Engineer: The target is a flavin reductase (DIM6/NTAB) family NADH-FMN oxidoreductase, RutF, from Pseudomonadota.
Target: MPPKLTVVLDKATSTRALVEGSGTFVIQVPTAAQLHLTHAVGTRSLADEPDKLARAGVELFAREGHDLPFVAGCSAWLACRLIPEPHNQNTYDLFIGEVVAAWADTRVFSDGHWHFENADPSLRSLHYIAGGQFYAIGESLTV
Starting binder: RFVRFSSADDDDGDRYFYFKDEDGDYQLTVTATQIDESGGDLFDLDMTLTWYDEDGDEESSSLSAVALIIA

Predicted starting complex, target first:
């Protein structure tokens, strides 16, 4: 069976409307090099700023067999399809989907594991705190 | 440069998701929770990849990170 996913999408967001309309979406895992675009895209609505991707310097590409918006420079991408569940969506803002394909940059992912320690620090994952504050993933520690 | 996970062909409409490792089937679990309720597209992502190694032992690998969802 394809991998299943859950997403909580606020009723007021343009992303929810697009997902309900198309039934497809891409989950993008940005890097520390993409801090600015991550914040700019992540905190603005496409409904209010139709050009937000271009203004943030986002370069989109399509993959073979997946005519979906992939953000160039990310460390991973999940191409997803919605499994419609109207009660969950309407009542709880809960969306169930499946991952139909996934990709990861081998500079930071190999043999089933994430490896940030030997790559350029700009490839590290981001972690949001609040108020525009992010951390990049820290050093690798092994017992 | 990239490791691809893709659905396998199915006989009955089922899909299997597997890593390009000749020795195992992979399972991926994904949860994404919206961070910015003001209409932004910022998410907390949790991913867990599970597989069986060549000895038949269950292995898993996880990442929690910020994600963007674009449709």
């Amino acid at each position: 069976m394809p991998p299943k996913l859950t997403v909580v999408l606020d009723k007021a967001t343009s992303t929810r409307a697009l997902v309900e309309g198309s039934g497809t979406f891409v989950i993008q895992v940005p890097t520390a090099a993409q801090l600015h675009l991550t914040h700019a895209v992540g905190t603005r609505s496409l409904a209010d700023e139709p050009d937000k991707l271009a203004r943030a310097g986002v370069e989109l590409f399509a993959r073979e067999g997946h005519d979906l918006p992939f953000v160039a420079g990310c460390s991973a991408w999940l191409a997803c399809r919605l499994i419609p569940e109207p009660h969950n969506q309407n009542t709880y803002d809960l969306f169930i989907g499946e991952v139909v394909a996934a990709w990861a940059d081998t500079r930071v992912f190999s043999d089933g594991h994430w490896h940030f320690e030997n790559a350029d620090p700009s490839l590290r994952s981001l972690h949001y705190i609040a108020g525009g504050q992010f951390y990049a993933i820290g050093e690798s520690l092994t017992v | 440069r990239f490791v691809r996970f893709s659905s396998a062909d199915d006989d009955d409409g089922d899909r299997y998701f597997y890593f390009k490792d000749e020795d195992g089937d992979y399972q991926l679990t994904v949860t994404a929770t919206q961070i910015d309720e003001s209409g932004g597209d910022l998410f907390d992502l949790d991913m867990t990849l599970t597989w069986y190694d060549e000895d038949g032992d269950e292995e898993s690998s996880s990442l929690s990170a910020v994600a963007l969802i674009i449709a």
Take every structure and every binding effect discussed here as computed from models, not measured.

Engineer: The first mutant has four swaps. F to Y at position 17, on strand 2, replaces a ring resting on the target's P3. On strand 5, S to N at position 61 replaces a side chain that hydrogen-bonds to G112's backbone and touches H113. L to F at position 63 changes a contact with W114 and F116, and L to I at position 68 one with Q28, T38 and V41. Statement: together they would impair recognition of the target. True?

Analyst: Not true; recognition is predicted to stay steady, and the parent is kept. Y17 loses its steady contact, but N61 and I68 keep theirs, and F63 adds S125. Probably the strand 5 swaps are close enough in size and character to be tolerated.

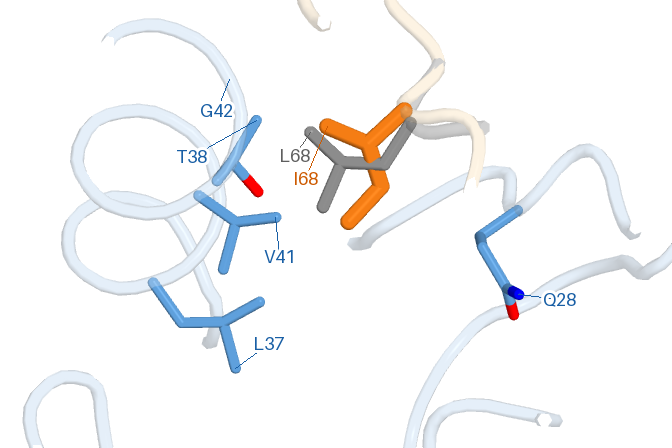
Close-up of the binder's L to I swap at position 68, with the old side chain gray, the new one orange and the target's Q28, L37, T38, V41 and G42 blue. Here and below, any dashes link polar atoms that lie close in one sampled model; the text counts only contacts that most of the models share.

Engineer: Next, L to I at position 28 and V to I at position 66. L28, on strand 3, packs against the target's P3 and V99. V66, on strand 5, pairs backbone to backbone with L126 and covers H127, Y128 and F134. Will the target be bound less tightly?

Analyst: No, about equally tightly by prediction, so the parent stays. I28 gives up P3 but pairs with K4's backbone; I66 keeps everything except F134. Both swaps keep a greasy side chain, which probably explains the small effect.

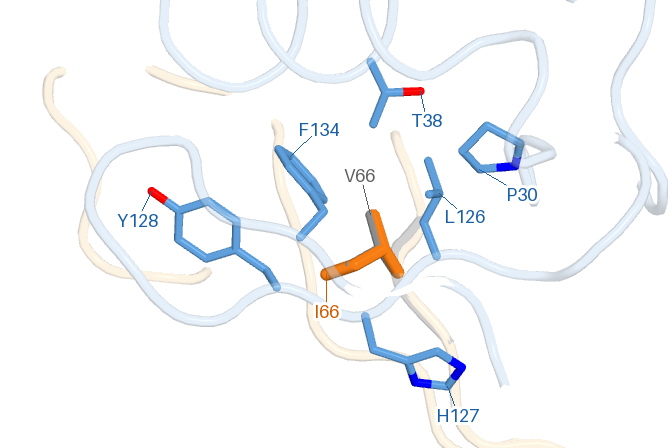
Close-up of the binder's V to I swap at position 66, with the target's P30, T38, L126, H127, Y128 and F134.

Engineer: Now F to M at position 5, F to I at position 17, Q to H at position 34 and G to Q at position 39. F5 pairs with A102 and packs on F109; F17 rests on P3; Q34 hydrogen-bonds to D10's backbone; G39, in a loop, only grazes T13, R44 and S45. Is this likely to be harmful to binding?

Analyst: No, likely neutral, and the parent remains. M5 loses its steady contacts. I17 moves to A104 and T106, H34 pairs with V8 and touches T13, and Q39 reaches A12, T13, S14 and S45. The gains may offset the loss at position 5.

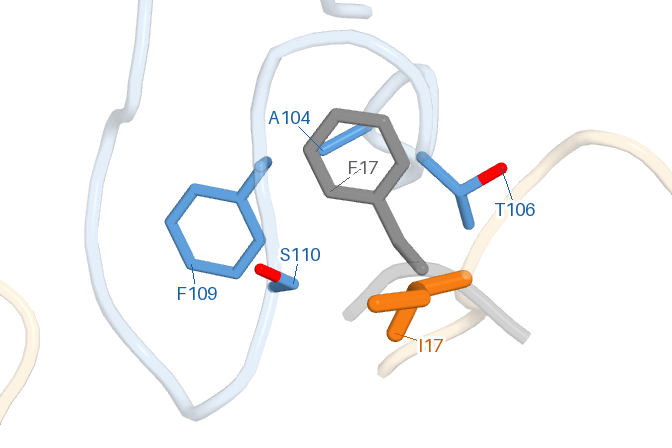
Close-up of the binder's F to I swap at position 17, the old binder laid onto the new pose, with the target's A104, T106, F109 and S110.

Engineer: Two strand 5 swaps: V to L at position 66, over L126, H127, Y128 and F134, and L to S at position 68, over Q28, T38 and V41. Does the binder bind the target better with them?

Analyst: No, about the same, as modelled; the parent holds. L66 keeps L126 and F134. S68 keeps only its backbone pairing with Q28, and that surviving pairing may soften the loss of greasy contact.

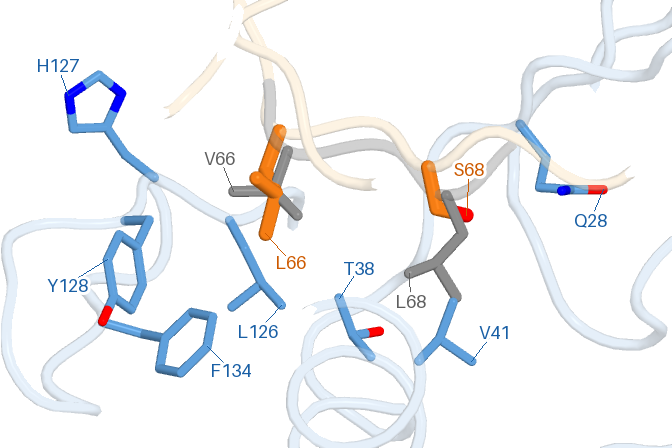
Close-up of the binder's V to L swap at position 66 and L to S swap at position 68, with the target's Q28, T38, V41, L126, H127, Y128 and F134.

Engineer: R to K at position 1 and T to L at position 31. R1 holds T106 through backbone hydrogen bonds, and T31, on strand 3, grazes T6. Would you call this mutant a gain or a loss for binding?

Analyst: Seemingly neither; the prediction is a wash, and the parent is unchanged. K1 loses T106 altogether, while L31 packs on T6. That new greasy contact may compensate.

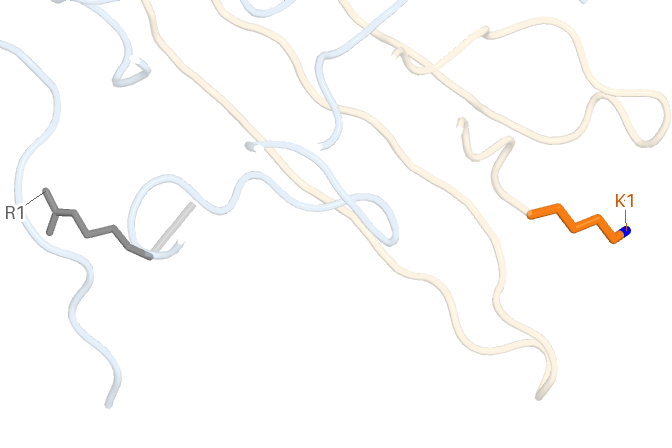
Close-up of the binder's R to K swap at position 1, the old binder laid onto the new pose, with no target residue close enough to be drawn.

Engineer: F to I at position 2 and S to T at position 64. F2, on strand 1, packs on W77, A104 and D105; S64 hydrogen-bonds to H127 through its backbone. Is this mutant a weaker or stronger partner for the target?

Analyst: Apparently neither, by prediction, so the parent stays. I2 keeps W77 and D105, T64 merely grazes S125 and H127, and the binder's F5 picks up W103 and A104. Isoleucine is still greasy, which may be enough here.

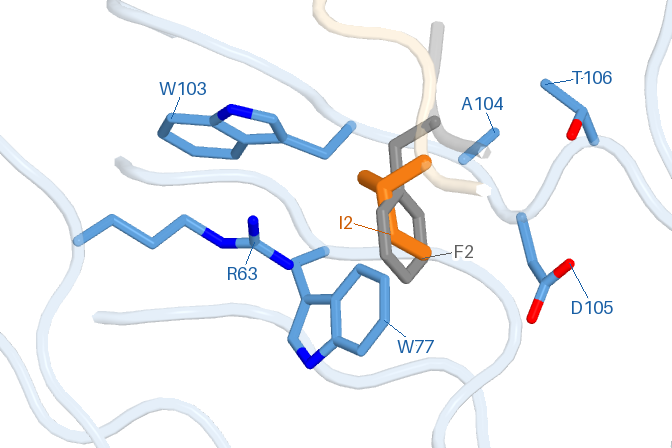
Close-up of the binder's F to I swap at position 2, with the target's R63, W77, W103, A104, D105 and T106.

Engineer: S to L at position 7 and E to D at position 37. S7, on strand 1, pairs with V100 through its backbone only, and E37, in a loop, has no steady contact. Statement: this pair would impair recognition of the target. True?

Analyst: Not true; recognition is predicted to improve, and this mutant becomes the parent. L7 keeps the pairing and adds packing on P2 and V100, while D37 grazes Y128, A130 and G131. A greasy side chain suits that nonpolar patch, a likely reason, though the two swaps are not separated.

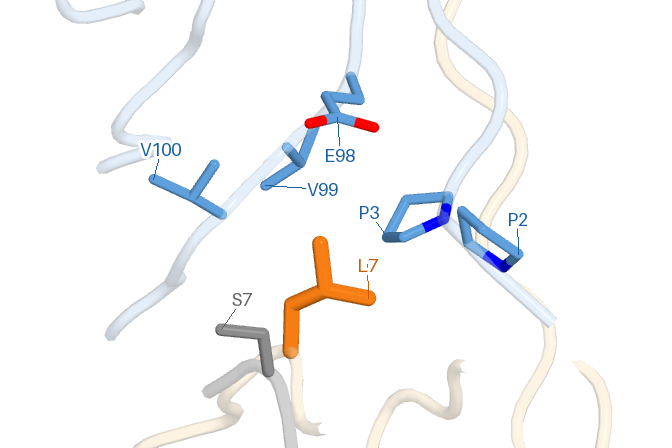
Close-up of the binder's S to L swap at position 7, with the target's P2, P3, E98, V99 and V100.

Engineer: On the new parent: S to E at position 6, R to K at position 15, F to W at position 17 and S to H at position 38. S6 grazes V100 and A101. R15 pairs with M1, packs on P2 and forms a salt bridge with E98, despite R81's like charge nearby. F17 covers P3 and V99; S38 grazes G42 and T43. Will the target be bound less tightly?

Analyst: Yes, less tightly, by prediction, and the parent is kept. K15 loses the salt bridge, E6 touches nothing steadily, and L7 loses its pairing with V100. W17 actually gains V100 and A101. The lost charge pair may matter, but four swaps came together.

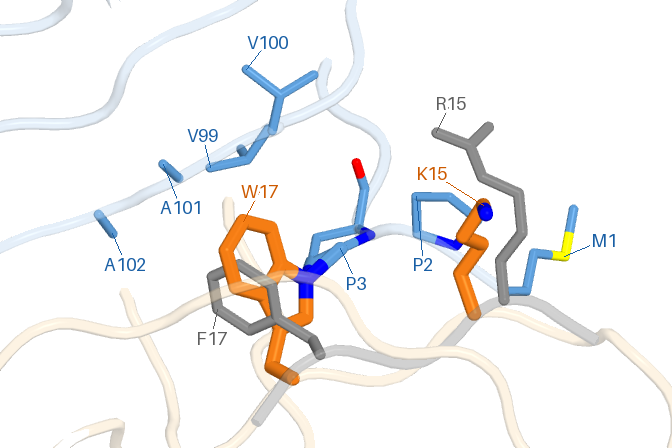
Close-up of the binder's F to W swap at position 17 and R to K swap at position 15, with the target's M1, P2, P3, V99, V100, A101 and A102.

Engineer: T to V at position 29, where T29 grazes K4, and S to D at position 38, where S38 grazes G42 and T43. Is this likely to be harmful to binding?

Analyst: No, likely neutral; the parent stands. V29 packs on K4, D38 still only grazes T43, and neighbouring D37 gains hydrogen bonds to Y128 and G131's backbone. Why those extra contacts bring no predicted benefit isn't clear.

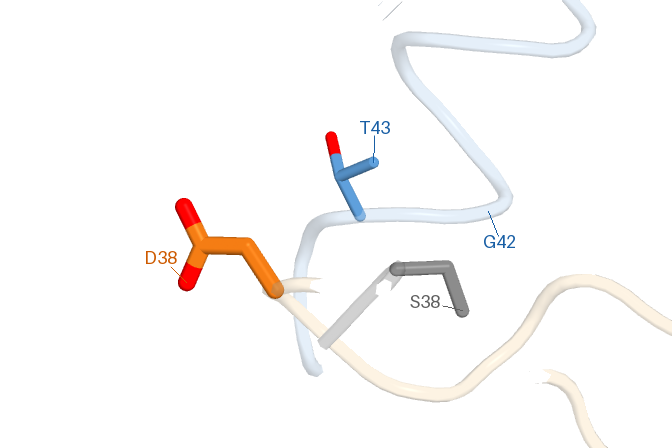
Close-up of the binder's S to D swap at position 38, with the target's G42 and T43.

Engineer: R to N at position 15, removing the partner of E98, and V to E at position 30. V30, on strand 3, pairs with the backbones of K4 and T6 and packs on L5 and L78. Does the binder bind the target better?

Analyst: No, far worse, according to the prediction; the parent remains. N15 only grazes M1 and P2. E30 still lies against L5 and L78 but loses both backbone pairings. A negative charge against those greasy residues is a likely cost, though N15 may share the blame.

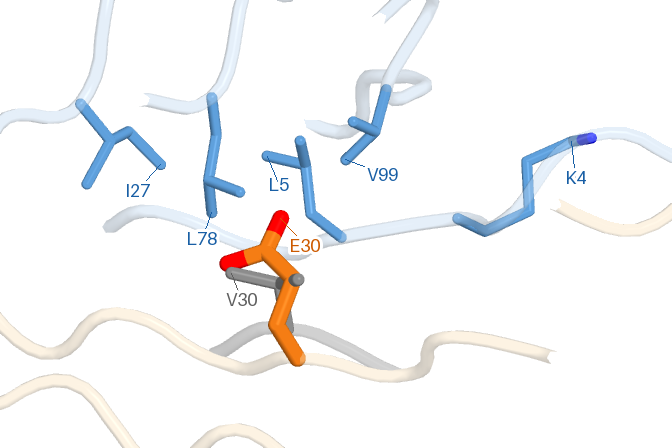
Close-up of the binder's V to E swap at position 30, with the target's K4, L5, I27, L78 and V99.

Engineer: F to I at position 2, over W77 and D105; F to L at position 17, over P3 and V99; T to V at position 29, grazing K4; and L to F at position 68, over Q28, T38 and V41. A gain or a loss for binding, in your view?

Analyst: Seemingly a loss, by prediction, so the parent stays. I2, L17 and V29 have no steady contacts. F68 adds P30, L37 and V71, yet the whole still falls short. Smaller side chains at positions 2 and 17 may leave the near edge uncovered.

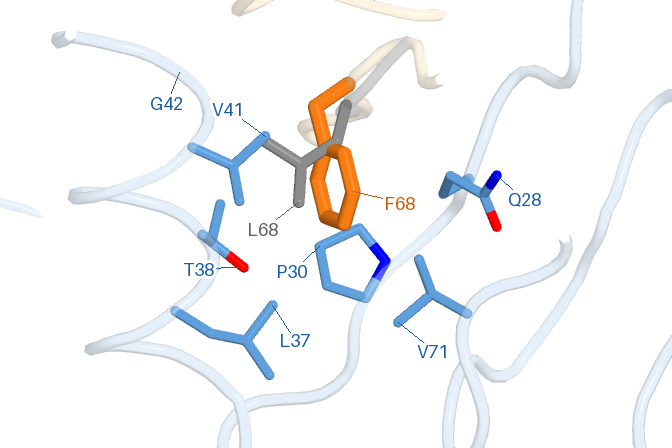
Close-up of the binder's L to F swap at position 68, with the target's Q28, P30, L37, T38, V41, G42 and V71.

Engineer: R to D at position 4, where R4 touches H66 and W103; L to M at position 7, over P2 and V100; A to L at position 65, grazing V29, S125, L126 and H127; and L to T at position 68, over Q28, T38 and V41. Is this mutant a weaker or stronger partner?

Analyst: Much weaker, it appears from the prediction, and the parent is kept. D4 holds W103, L65 packs on V29 and S125, and T68 loses T38. M7 drops both its packing and its pairing with V100, which may contribute; no single swap can be blamed.

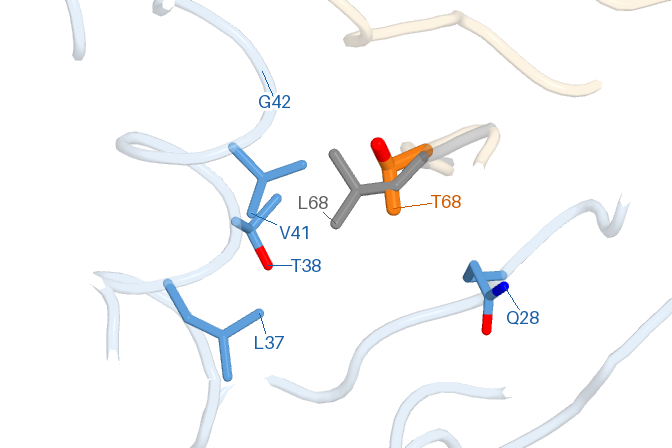
Close-up of the binder's L to T swap at position 68, with the target's Q28, L37, T38, V41 and G42.

Engineer: L to M at position 49, where L49 grazes F109 and G112, and V to R at position 66, in the greasy contact with L126, H127, Y128 and F134. Statement: this would impair recognition of the target. True?

Analyst: True, recognition is predicted to be severely impaired, so the parent stays. The model settles on no trustworthy placement, so there are no new contacts to read. A large positive charge in place of V66 is the likelier culprit, though M49 came with it.

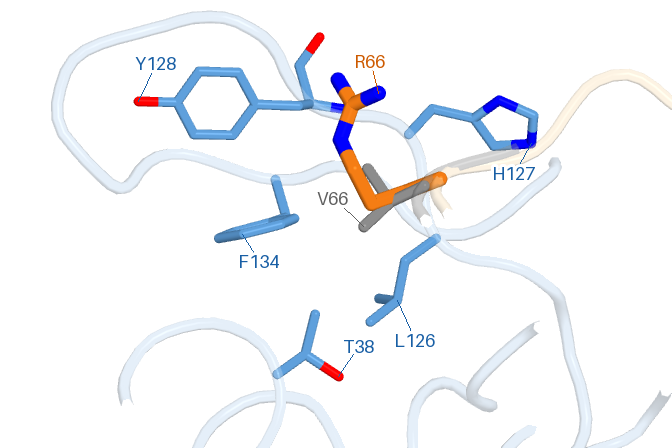
Close-up of the binder's V to R swap at position 66, with the target's T38, L126, H127, Y128 and F134.

Engineer: V to I at position 30, which pairs with K4 and T6 and packs on L5 and L78, plus L to I at position 63, over W114 and F116. Will the target be bound less tightly?

Analyst: Yes, far less tightly, as predicted; no change of parent. I63 keeps both contacts. I30 keeps L5 and L78 and adds V99, but both backbone pairings go. The extra bulk at position 30 may disturb the strand, though the pair isn't separated.

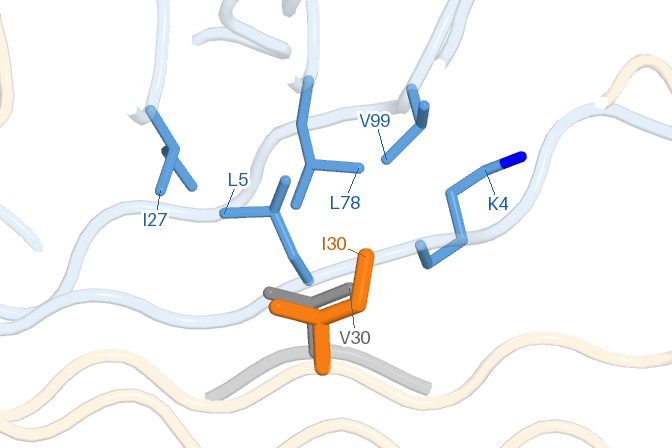
Close-up of the binder's V to I swap at position 30, with the target's K4, L5, I27, L78 and V99.

Engineer: F to I at position 2, over W77 and D105; S to G at position 6, grazing V100 and A101; R to H at position 15, the salt-bridge partner of E98; and V to A at position 66, over L126, H127, Y128 and F134. Likely to be harmful to binding?

Analyst: Yes, likely harmful, and the parent holds. I2 loses its contacts, G6 grazes A102, and H15 grazes A104, D105 and T106 without the salt bridge. A66 keeps only L126. Alanine is probably too small to cover the rest, but the losses are shared among four swaps.

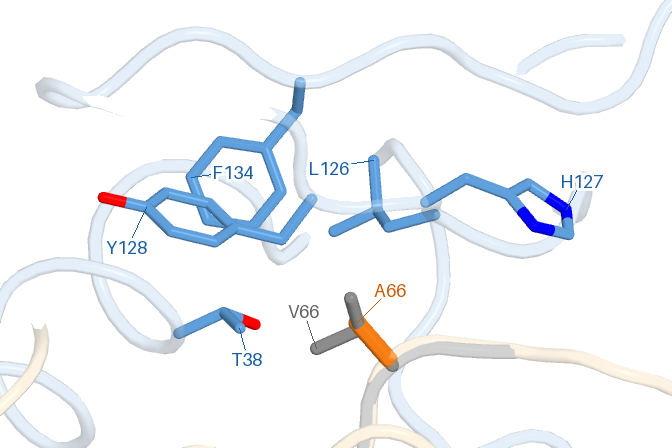
Close-up of the binder's V to A swap at position 66, with the target's T38, L126, H127, Y128 and F134.

Engineer: D to S at position 41 and S to D at position 62. D41, in a loop, hydrogen-bonds to T15, pairs with G42 and forms a salt bridge with K52. S62 grazes W114. Does the binder bind the target better?

Analyst: No, worse, by prediction; the parent remains. S41 keeps G42, adds V41 and hydrogen-bonds to K52, while D62 still grazes W114. Uncharged serine cannot form the salt bridge, a plausible reason, with D62's share unknown.

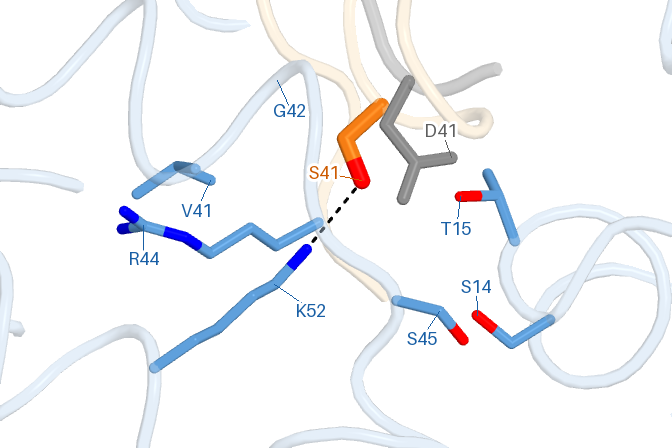
Close-up of the binder's D to S swap at position 41, with the target's S14, T15, V41, G42, R44, S45 and K52.

Engineer: R to G at position 1, which holds T106 by backbone; R to H at position 4, on H66 and W103; Q to P at position 34, on D10; and G to K at position 39, grazing T43. A gain or a loss for binding?

Analyst: Seemingly a gain, by prediction, and this mutant becomes the parent. G1 keeps its backbone bonds, H4 keeps W103, and P34 trades D10 for V8. K39 packs on T43 and forms a salt bridge with D48. That opposite-charge pairing may help, but the credit belongs to the set.

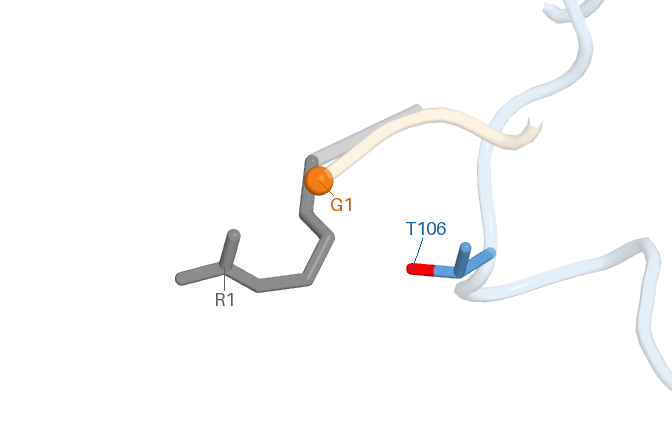
Close-up of the binder's R to G swap at position 1, with the target's T106.

Engineer: On this parent: F to Y at position 5, over A102 and F109; Y to G at position 26, which has no steady contact; G to Q at position 40, grazing T13; and L to R at position 68, over Q28, T38 and V41. Is this mutant a weaker or stronger partner?

Analyst: Much weaker, it appears from the prediction, so the parent stays. The binder shifts on the target, and Y5, G26 and Q40 have no steady contacts. R68 keeps its pairing with Q28 and bonds to T38's backbone, but loses its packing. Putting a charge beside V41 is one likely cost among four swaps.

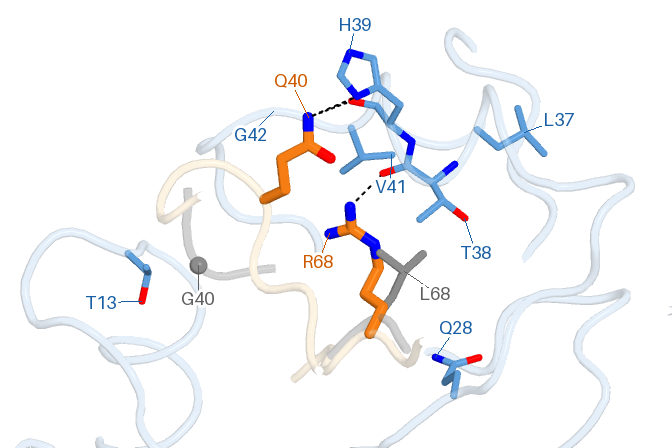
Close-up of the binder's L to R swap at position 68 and G to Q swap at position 40, with the target's T13, Q28, L37, T38, H39, V41 and G42.

Engineer: I to R at position 35, on Y128; D to H at position 41, on T15, G42 and K52; A to E at position 65, grazing V29, S125, L126 and H127; and L to F at position 68, over Q28, T38 and V41. Statement: these would impair recognition of the target. True?

Analyst: True, recognition is predicted to be impaired, and the parent stands. R35 adds I129's backbone, E65 packs on V29 and S125, and F68 adds P30, L37 and V71. But H41 loses T15 and K52, and K39 loses D48. Losing two salt bridges may outweigh the new packing.

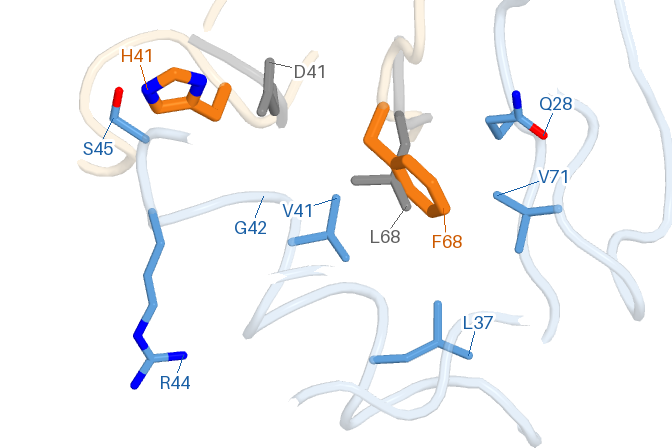
Close-up of the binder's L to F swap at position 68 and D to H swap at position 41, with the target's Q28, L37, V41, G42, R44, S45 and V71.

Engineer: So which design ends up best?

Analyst: The mutant with G1, H4, P34 and K39, built on the parent carrying L7 and D37. It is predicted to be far better than the start.
Final binder: GFVHFSLADDDDGDRYFYFKDEDGDYQLTVTATPIDDSKGDLFDLDMTLTWYDEDGDEESSSLSAVALIIA

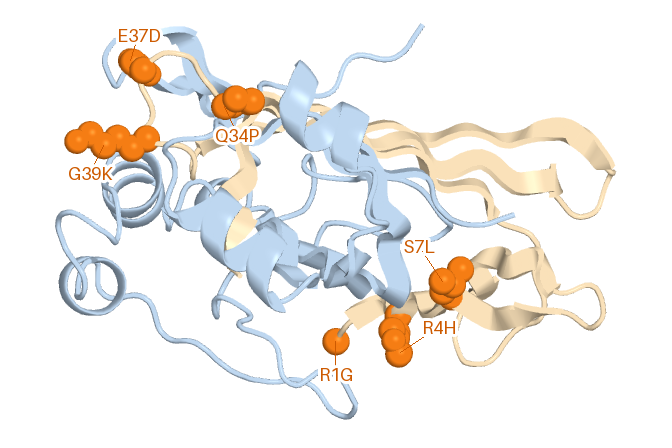
The whole final complex, with the target pale blue, the binder pale orange and the side chains that differ from the start shown as orange spheres.

Engineer: What does this target want from a binder?

Analyst: The predictions favor edge strands that pair with the target's backbone and carry greasy side chains. On strand 1, F5 covers A102 and F109, and L7 covers P3 and V100. On strand 3, V30 deserves caution: both mutants that changed it, to E or I, do far worse and lose its pairings, though each carried another swap. On strand 5, position 66 tolerates I or L; A and R appear only in losing mutants. Position 68 is looser: I and S pass, while F, T and R appear only in losing sets, so extra contact alone is no guide.

Charge seems to belong at the rim, opposite its partner: R15 with E98, K39 with D48, D41 with K52. Every mutant that changes R15 or D41 loses ground, always with other swaps alongside. The safest reading is to keep those pairs, keep charge out of the greasy strand contacts, and test swaps singly where a set leaves the cause open.